# A nanobody against a gamma-butyrobetaine hydroxylase-like domain

The surface covered by this nanobody, on a gamma-butyrobetaine hydroxylase-like N-terminal domain-containing protein, comprised a short strand, a tryptophan-bearing helix, proline-containing loops and a helix near the C-terminus. All structures and binding effects described here came from computation, and none was measured in a laboratory.

Target sequence: MHADRGAGTLEIEWPDGHRTVYDAPTLRWLCPCASCRGEAGMPGWLDSNPTLTPEQTRLVDAVLVGSYALCPTWADGHHTGIYPFERLREACPCPEDVARRAAAAEGGRR

Starting nanobody: EVQLAESGGGLVEPGGSLRLSCAASGRISFFRLLGWGRQAPGKQRELVATIMVVNTPYYVDSVKGRFTISRDNAKNTVYLQMNSLKPEDTAVYYCNAEYVRVGGSGRDSWGQGTQVTVSS

Here is the predicted structure of the unmutated complex.
């Protein structure tokens, strides 16, 4: 698995050869931290579907957390999101993964 | 929470073009990921294109180079420009919207669909 920060994007090449590209605003919307996503049934800030500012969606840096996650730093100073690679793979925006998530969400495979 | 309305389908000859539109409305006013899927008779629905917030697109190989997805965030509308249409593109086309904080199942919404028929 290899991750590379480009001009406003994050690219990840997975061990199986699959490639994931996130633009910075999409990555910010995936932030798993307690403030953004909430916890223990409490809604997070992003649950209100807010309008994000350019600074909130501009990726300044991203660092590895152990061998399992990334921690982005945003232009607004936000840096509390620990994004596991497993989560980043599951949330891939490619059509195949969108279809997989949509099928699971329908529950029609009960 | 979300209503999706597709338009622009129709009957077209092979090699022709169509432009699909999908307007999103309802309680959710911003979508992280928009896309187009299609379902041909007797087949499972497949996503053919998706697009992120700043117009970063993904395509499946079968439509790459022929279809162009775009979005207008101010209007919460996603478009699919379909060129060089082939009979195998015949399907009902559905738009899909993913948004933040929907739990695993039920995280996305589909529209009602618009028929595209490519036939001589």

Both chains are numbered sequentially, without an antibody numbering scheme. At the outset, the binder's CDR2 lay along target Val21 to Asp23 and reached Pro93 and Pro95. CDR1 and CDR3 met around target Trp29, while framework Leu47 rested on target Pro95, Val98 and Ala99. Each design was compared with the template, the best sequence up to that point.

## T50F, M52I and G106T

With T50F and M52I in CDR2 and G106T in CDR3, predicted affinity was about the same, and the template stayed. Binder Phe50 still packed on target Pro95 and Val98 but lacked threonine's hydrogen bond to the Pro93 backbone. Met52 had spanned target Val21, Tyr22, Asp23, Thr26 and Pro93, whereas the shorter isoleucine only grazed the last two. Position 106 made no lasting contact either way. The binder shifted, and new hydrogen bonds from its Ser29 to target Arg37 and Asp47 may have offset the losses.

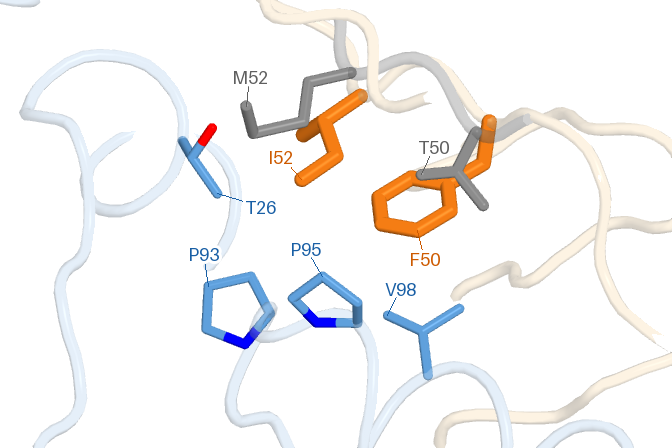
M52I and T50F near target Thr26, Pro93, Pro95 and Val98, with the old binder laid onto the new pose, old side chains gray, new ones orange and target residues blue. Here and below, any dashes link polar atoms that lie close in one sampled model; the text goes by what most predictions agree on, which may be fewer bonds.

## Y58N

The CDR2 mutation Y58N left computed binding essentially unchanged and was not kept. Tyrosine had hydrogen-bonded to the target's Val21 backbone and packed on Val21, Pro93, Cys94 and Pro95. Asparagine retained only Cys94 and Pro95, and in the shifted pose binder Phe30 left target Trp29. Despite its broad contact, the ring appeared dispensable.

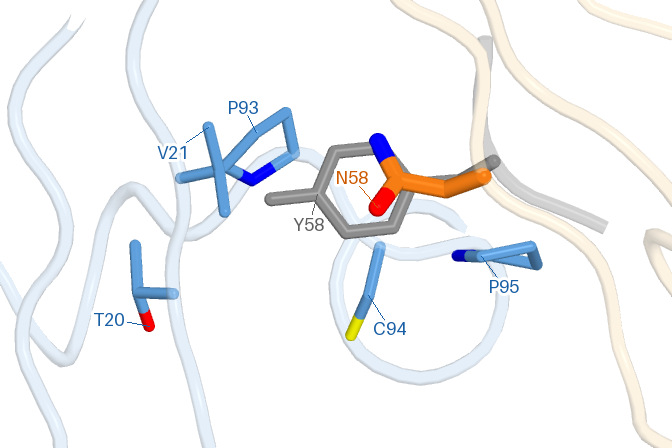
Y58N with target Val21, Pro93, Cys94 and Pro95.

## L33D, V54L and D108E

Combining L33D, V54L and D108E, one in each CDR, made predicted affinity far lower. No reliable complex emerged, and the template was retained. Binder Leu33 had packed on target Pro93 and Val98, Val54 on Asp23 and Pro25, and Asp108 on Ala102. A carboxylate against proline and valine would be costly to strip of water, making L33D a plausible cause, though it was not tested alone.

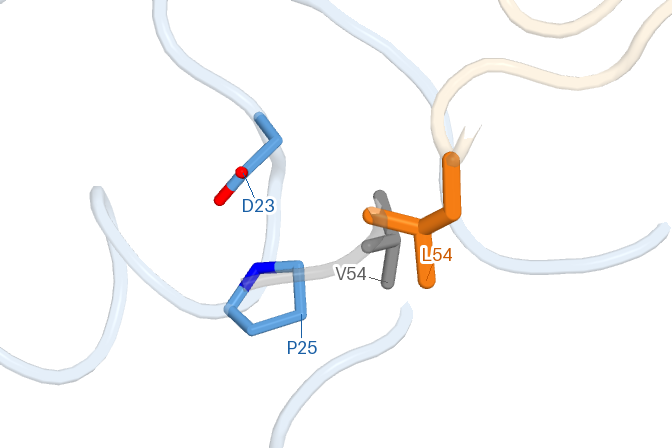
V54L beside target Asp23 and Pro25.

## T56G

T56G, in CDR2, came out far behind in the prediction and was dropped. The model could not place this binder with confidence. Threonine had only brushed target Asp23, so lost contacts did not explain the result. Glycine may have made this part of the loop too flexible.

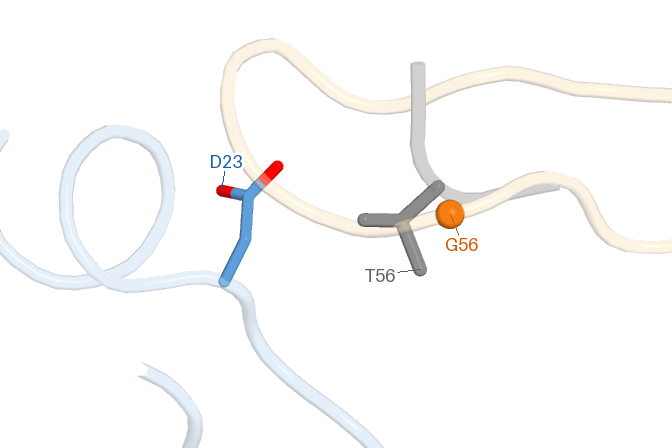
T56G near target Asp23, with the variant laid onto the template's pose.

## I28R, V54F and T56P

Predicted affinity fell sharply when I28R in CDR1 accompanied V54F and T56P in CDR2, and none was adopted. Binder Ile28 and Thr56 had made only glancing contact with target Asn49 and Asp23, respectively, while Val54 had a backbone hydrogen bond to Asp23. A bulky ring and a rigid proline might have distorted CDR2, but there was no dependable pose to show which mutation mattered.

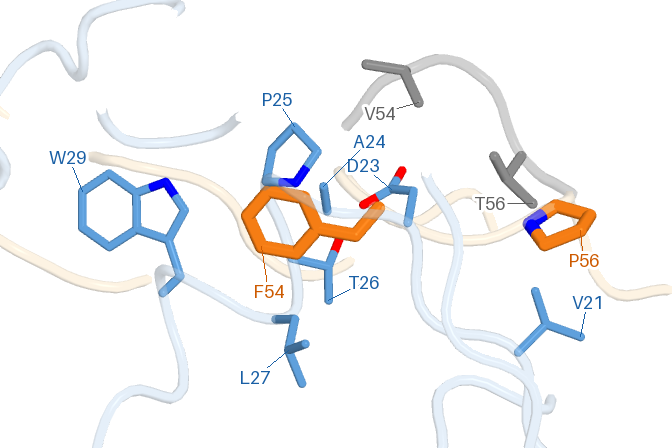
V54F and T56P near target Asp23, Pro25 and Thr26, with the variant laid onto the template's pose.

## L33M

L33M alone made the nanobody much less likely to bind, by the model, so leucine remained in CDR1. The variant had no well-defined position on the target. Methionine is also hydrophobic, but it is unbranched and more flexible. The patch formed by target Pro93 and Val98 therefore seemed sensitive to shape as well as polarity.

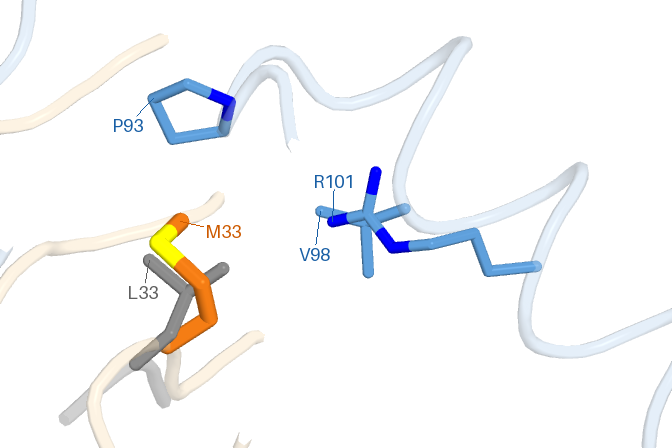
L33M with target Pro93, Val98 and Arg101.

## T50N, M52T and V100Y

Computed binding went down steeply with T50N and M52T in CDR2 plus V100Y in CDR3. The design gave no convincing complex and was set aside. The first two mutations put small polar groups where the binder had covered target Pro93, Pro95 and Val98, and the third enlarged a residue resting on target Trp29. Poorer nonpolar packing was a possible explanation, but the effects could not be separated.

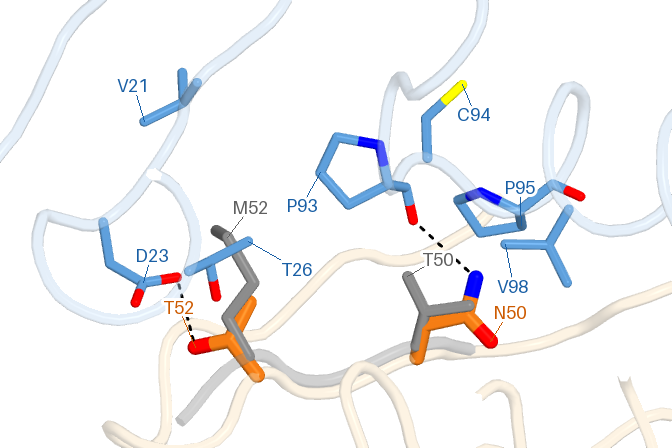
M52T and T50N near target Val21, Thr26, Pro93, Pro95 and Val98.

## T50A

For T50A in CDR2, predicted affinity was much lower, and the template stood. No trustworthy pose was found. Alanine lacks both the hydroxyl that bonded to the target's Pro93 backbone and some of the bulk that met Pro95 and Val98. Since phenylalanine had been tolerated in combination without that bond, filling the space may have mattered more.

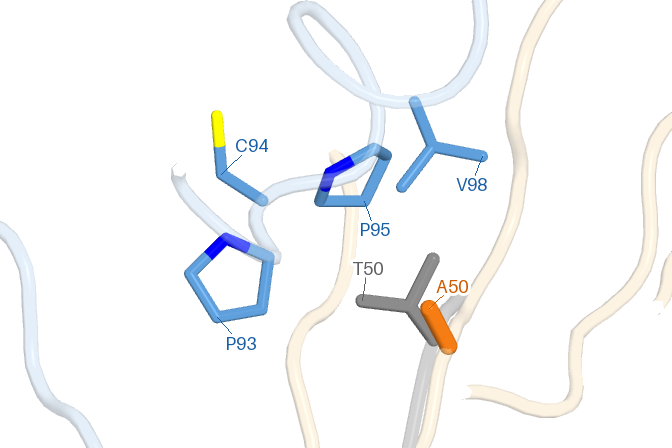
T50A near target Pro93, Pro95 and Val98, with the variant laid onto the template's pose.

## M52A

The CDR2 mutation M52A finished far behind in the prediction and was discarded. Its placement on the target was uncertain. Methionine had bridged the target's Val21 to Asp23 strand, Thr26 and Pro93, and a methyl group would probably leave a gap there. The isoleucine tolerated earlier had kept more hydrophobic bulk and had come with other mutations.

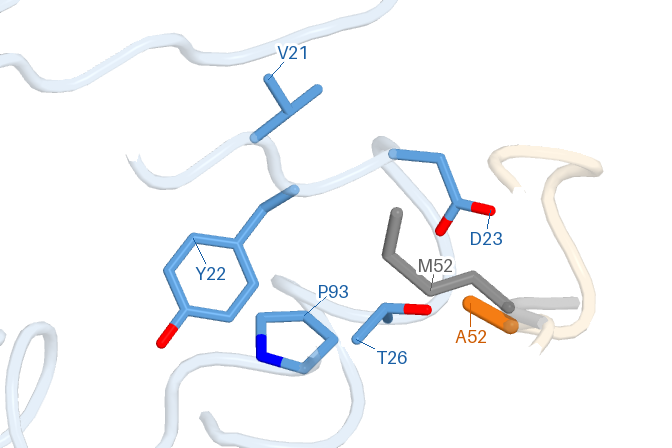
M52A near target Val21, Tyr22, Asp23, Thr26 and Pro93, with the variant laid onto the template's pose.

## R32L, M52E and V100Y

Together, R32L, M52E and V100Y, one per CDR, sent computed binding far down, and the template was unchanged. Binder Arg32 had lain against target Thr26, Trp29 and Leu30, with Val100 also on Trp29. Glutamate at 52 would bring a charge into a largely nonpolar site near target Asp23. That mismatch may have contributed, though no credible pose was available to confirm it.

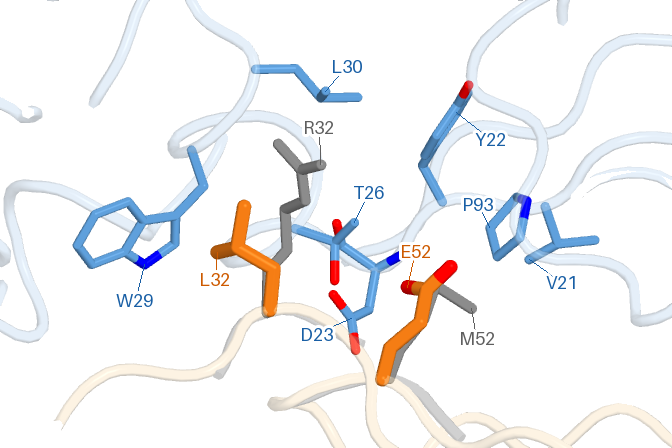
M52E and R32L near target Asp23, Thr26, Trp29, Leu30 and Pro93, with the variant laid onto the template's pose.

## V54G

With V54G in CDR2, predicted affinity rose greatly, and this design became the template. Glycine gave up valine's packing on target Asp23 and Pro25 but kept the backbone hydrogen bond to Asp23. Binder Val53 switched its backbone bond from target Asp23 to Thr26, and Thr56 gained both backbone and side-chain bonds to Asp23. Glycine allows backbone angles that valine disfavors, which probably let the loop settle into this richer network.

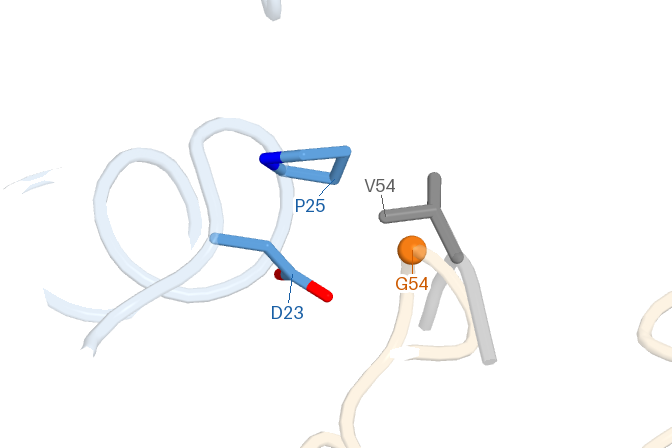
V54G with target Asp23 and Pro25.

## Y99R

Y99R in CDR3 came out ahead in the prediction and was carried forward. Tyrosine had made no persistent contact, and arginine merely skimmed target Asn49, so the benefit was probably indirect. In CDR1, Arg27 gained a hydrogen bond to the target's Asn49 backbone, and Phe31 packed on Trp29 and Asn49. Binder Arg32 lost contact with target Leu30 but also escaped the like charge of target Arg101.

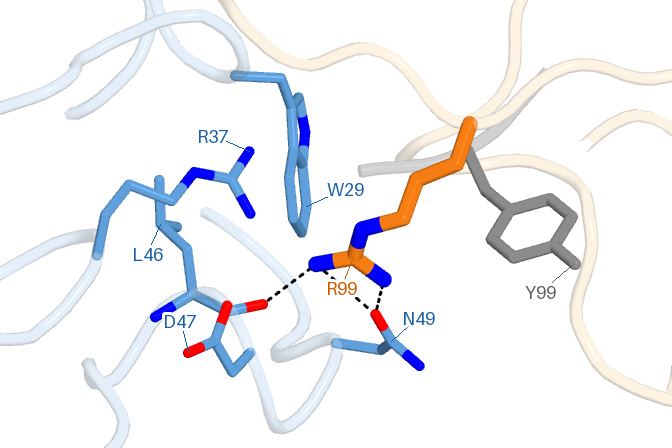
Y99R with target Trp29, Arg37, Asp47 and Asn49.

## F31W, G54F and Y59L

A design carrying F31W in CDR1 with G54F and Y59L in CDR2 had far lower predicted affinity and was not pursued. Binder Trp31 kept target Trp29 but lost Asn49, and Leu59 lost tyrosine's faint contact with Pro95. Phe54 kept the backbone bond to target Asp23 and added packing on Asp23 and Pro25, yet binder Val53 lost its bond to Thr26 and its packing on Thr26 and Trp29. This suggested that bulk at 54 displaced its neighbor, although the other mutations may have shared responsibility.

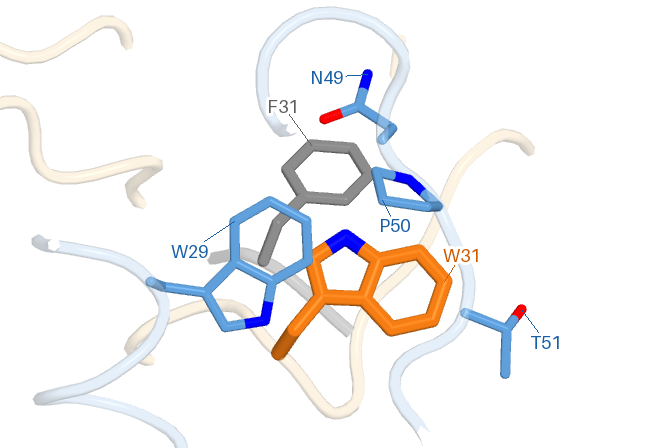
F31W beside target Trp29, Asn49, Pro50 and Thr51.

## Y58K, R99E and V102P

Computed binding went up with Y58K in CDR2 and R99E and V102P in CDR3, and all three entered the template. Binder Lys58 packed only on target Pro95, giving up tyrosine's contacts with Pro93 and Cys94 and its bonds to the Arg19 and Val21 backbones. Glu99 made no stable contact, suggesting that positive charge was not required there. Pro102 kept valine's contact with target Leu30 and exchanged Arg87 for Pro32 and Arg37, while binder Asp108 left target Ala102. Proline may have stiffened CDR3 usefully, but no mutation could be credited individually.

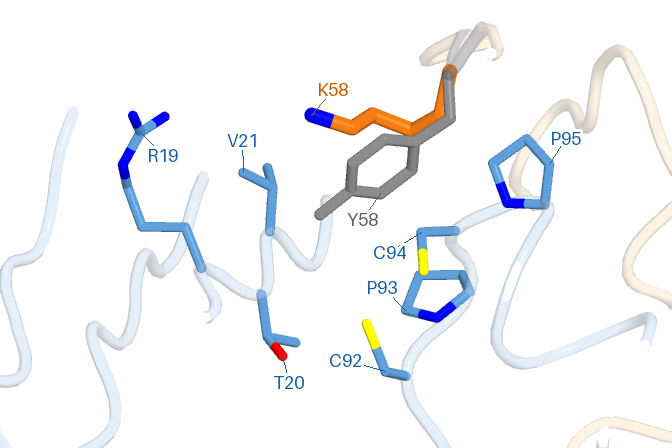
Y58K with target Arg19, Val21, Pro93, Cys94 and Pro95.

## T56F

Predicted affinity held roughly level after T56F in CDR2, and threonine was retained. Phenylalanine preserved the backbone bond and packing at target Asp23, trading the hydroxyl's hydrogen bond for packing on target Thr9 and Val21. Binder Asp108 also regained target Ala102 and formed a salt bridge and backbone bond with Arg109. The gains and loss apparently balanced.

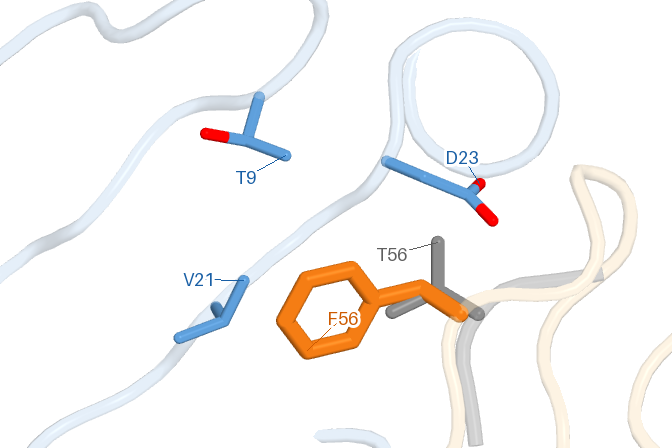
T56F with target Thr9, Val21 and Asp23.

## M52R

M52R in CDR2 left the nanobody far less likely to bind, by the model, and was rejected. No clear binding mode remained. Arginine has the length to span methionine's site between target Val21 and Pro93, but its charged tip was probably ill suited to such nonpolar surroundings.

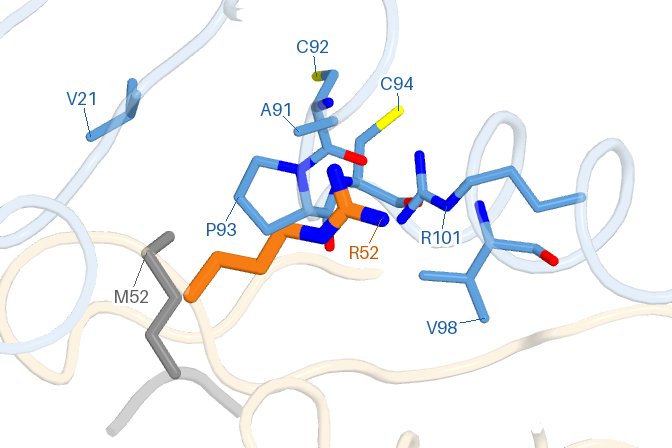
M52R near target Val21, Pro93, Val98 and Arg101, with the variant laid onto the template's pose.

## What the target wants from a binder

The best design carried V54G, Y58K, Y99E and V102P relative to the start. Its predicted affinity was far higher, and its interface was modelled with confidence.

Final nanobody: EVQLAESGGGLVEPGGSLRLSCAASGRISFFRLLGWGRQAPGKQRELVATIMVGNTPKYVDSVKGRFTISRDNAKNTVYLQMNSLKPEDTAVYYCNAEEVRPGGSGRDSWGQGTQVTVSS

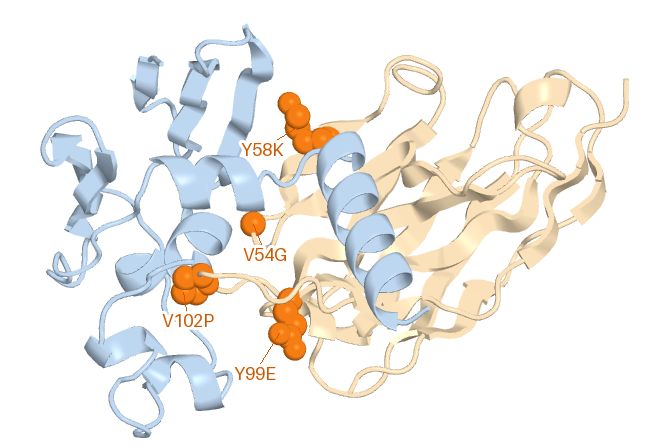
The whole final complex, with the target pale blue, the binder pale orange and side chains that differ from the start as orange spheres.

The predictions favored a close nonpolar fit over target Pro93, Pro95 and Val98, supplied by binder Leu33, Leu47, Thr50 and Met52. Position 33 preferred leucine, 50 seemed to need more bulk than alanine, and 52 a sizeable uncharged, hydrophobic side chain. Along target Asp23 and Thr26, they favored backbone hydrogen bonds from binder residues 53 to 56, with glycine at 54 and threonine or phenylalanine at 56.

Around this core, binder Phe31, Val53 and Val100 covered target Trp29, and Pro102 met Leu30, Pro32 and Arg37. Salt bridges joined binder Arg45, Glu98 and Arg101 to target Glu106, Arg101 and Asp47, respectively, though these were not tested by mutation. Binder positions 58 and 99 accepted varied chemistry.

The predictions argued against methionine at binder position 33, alanine at 50 or 52, arginine at 52 and glycine at 56. Acidic residues at 33 or 52 and large ones at 54 were also suspect, on the weaker evidence of combined mutations.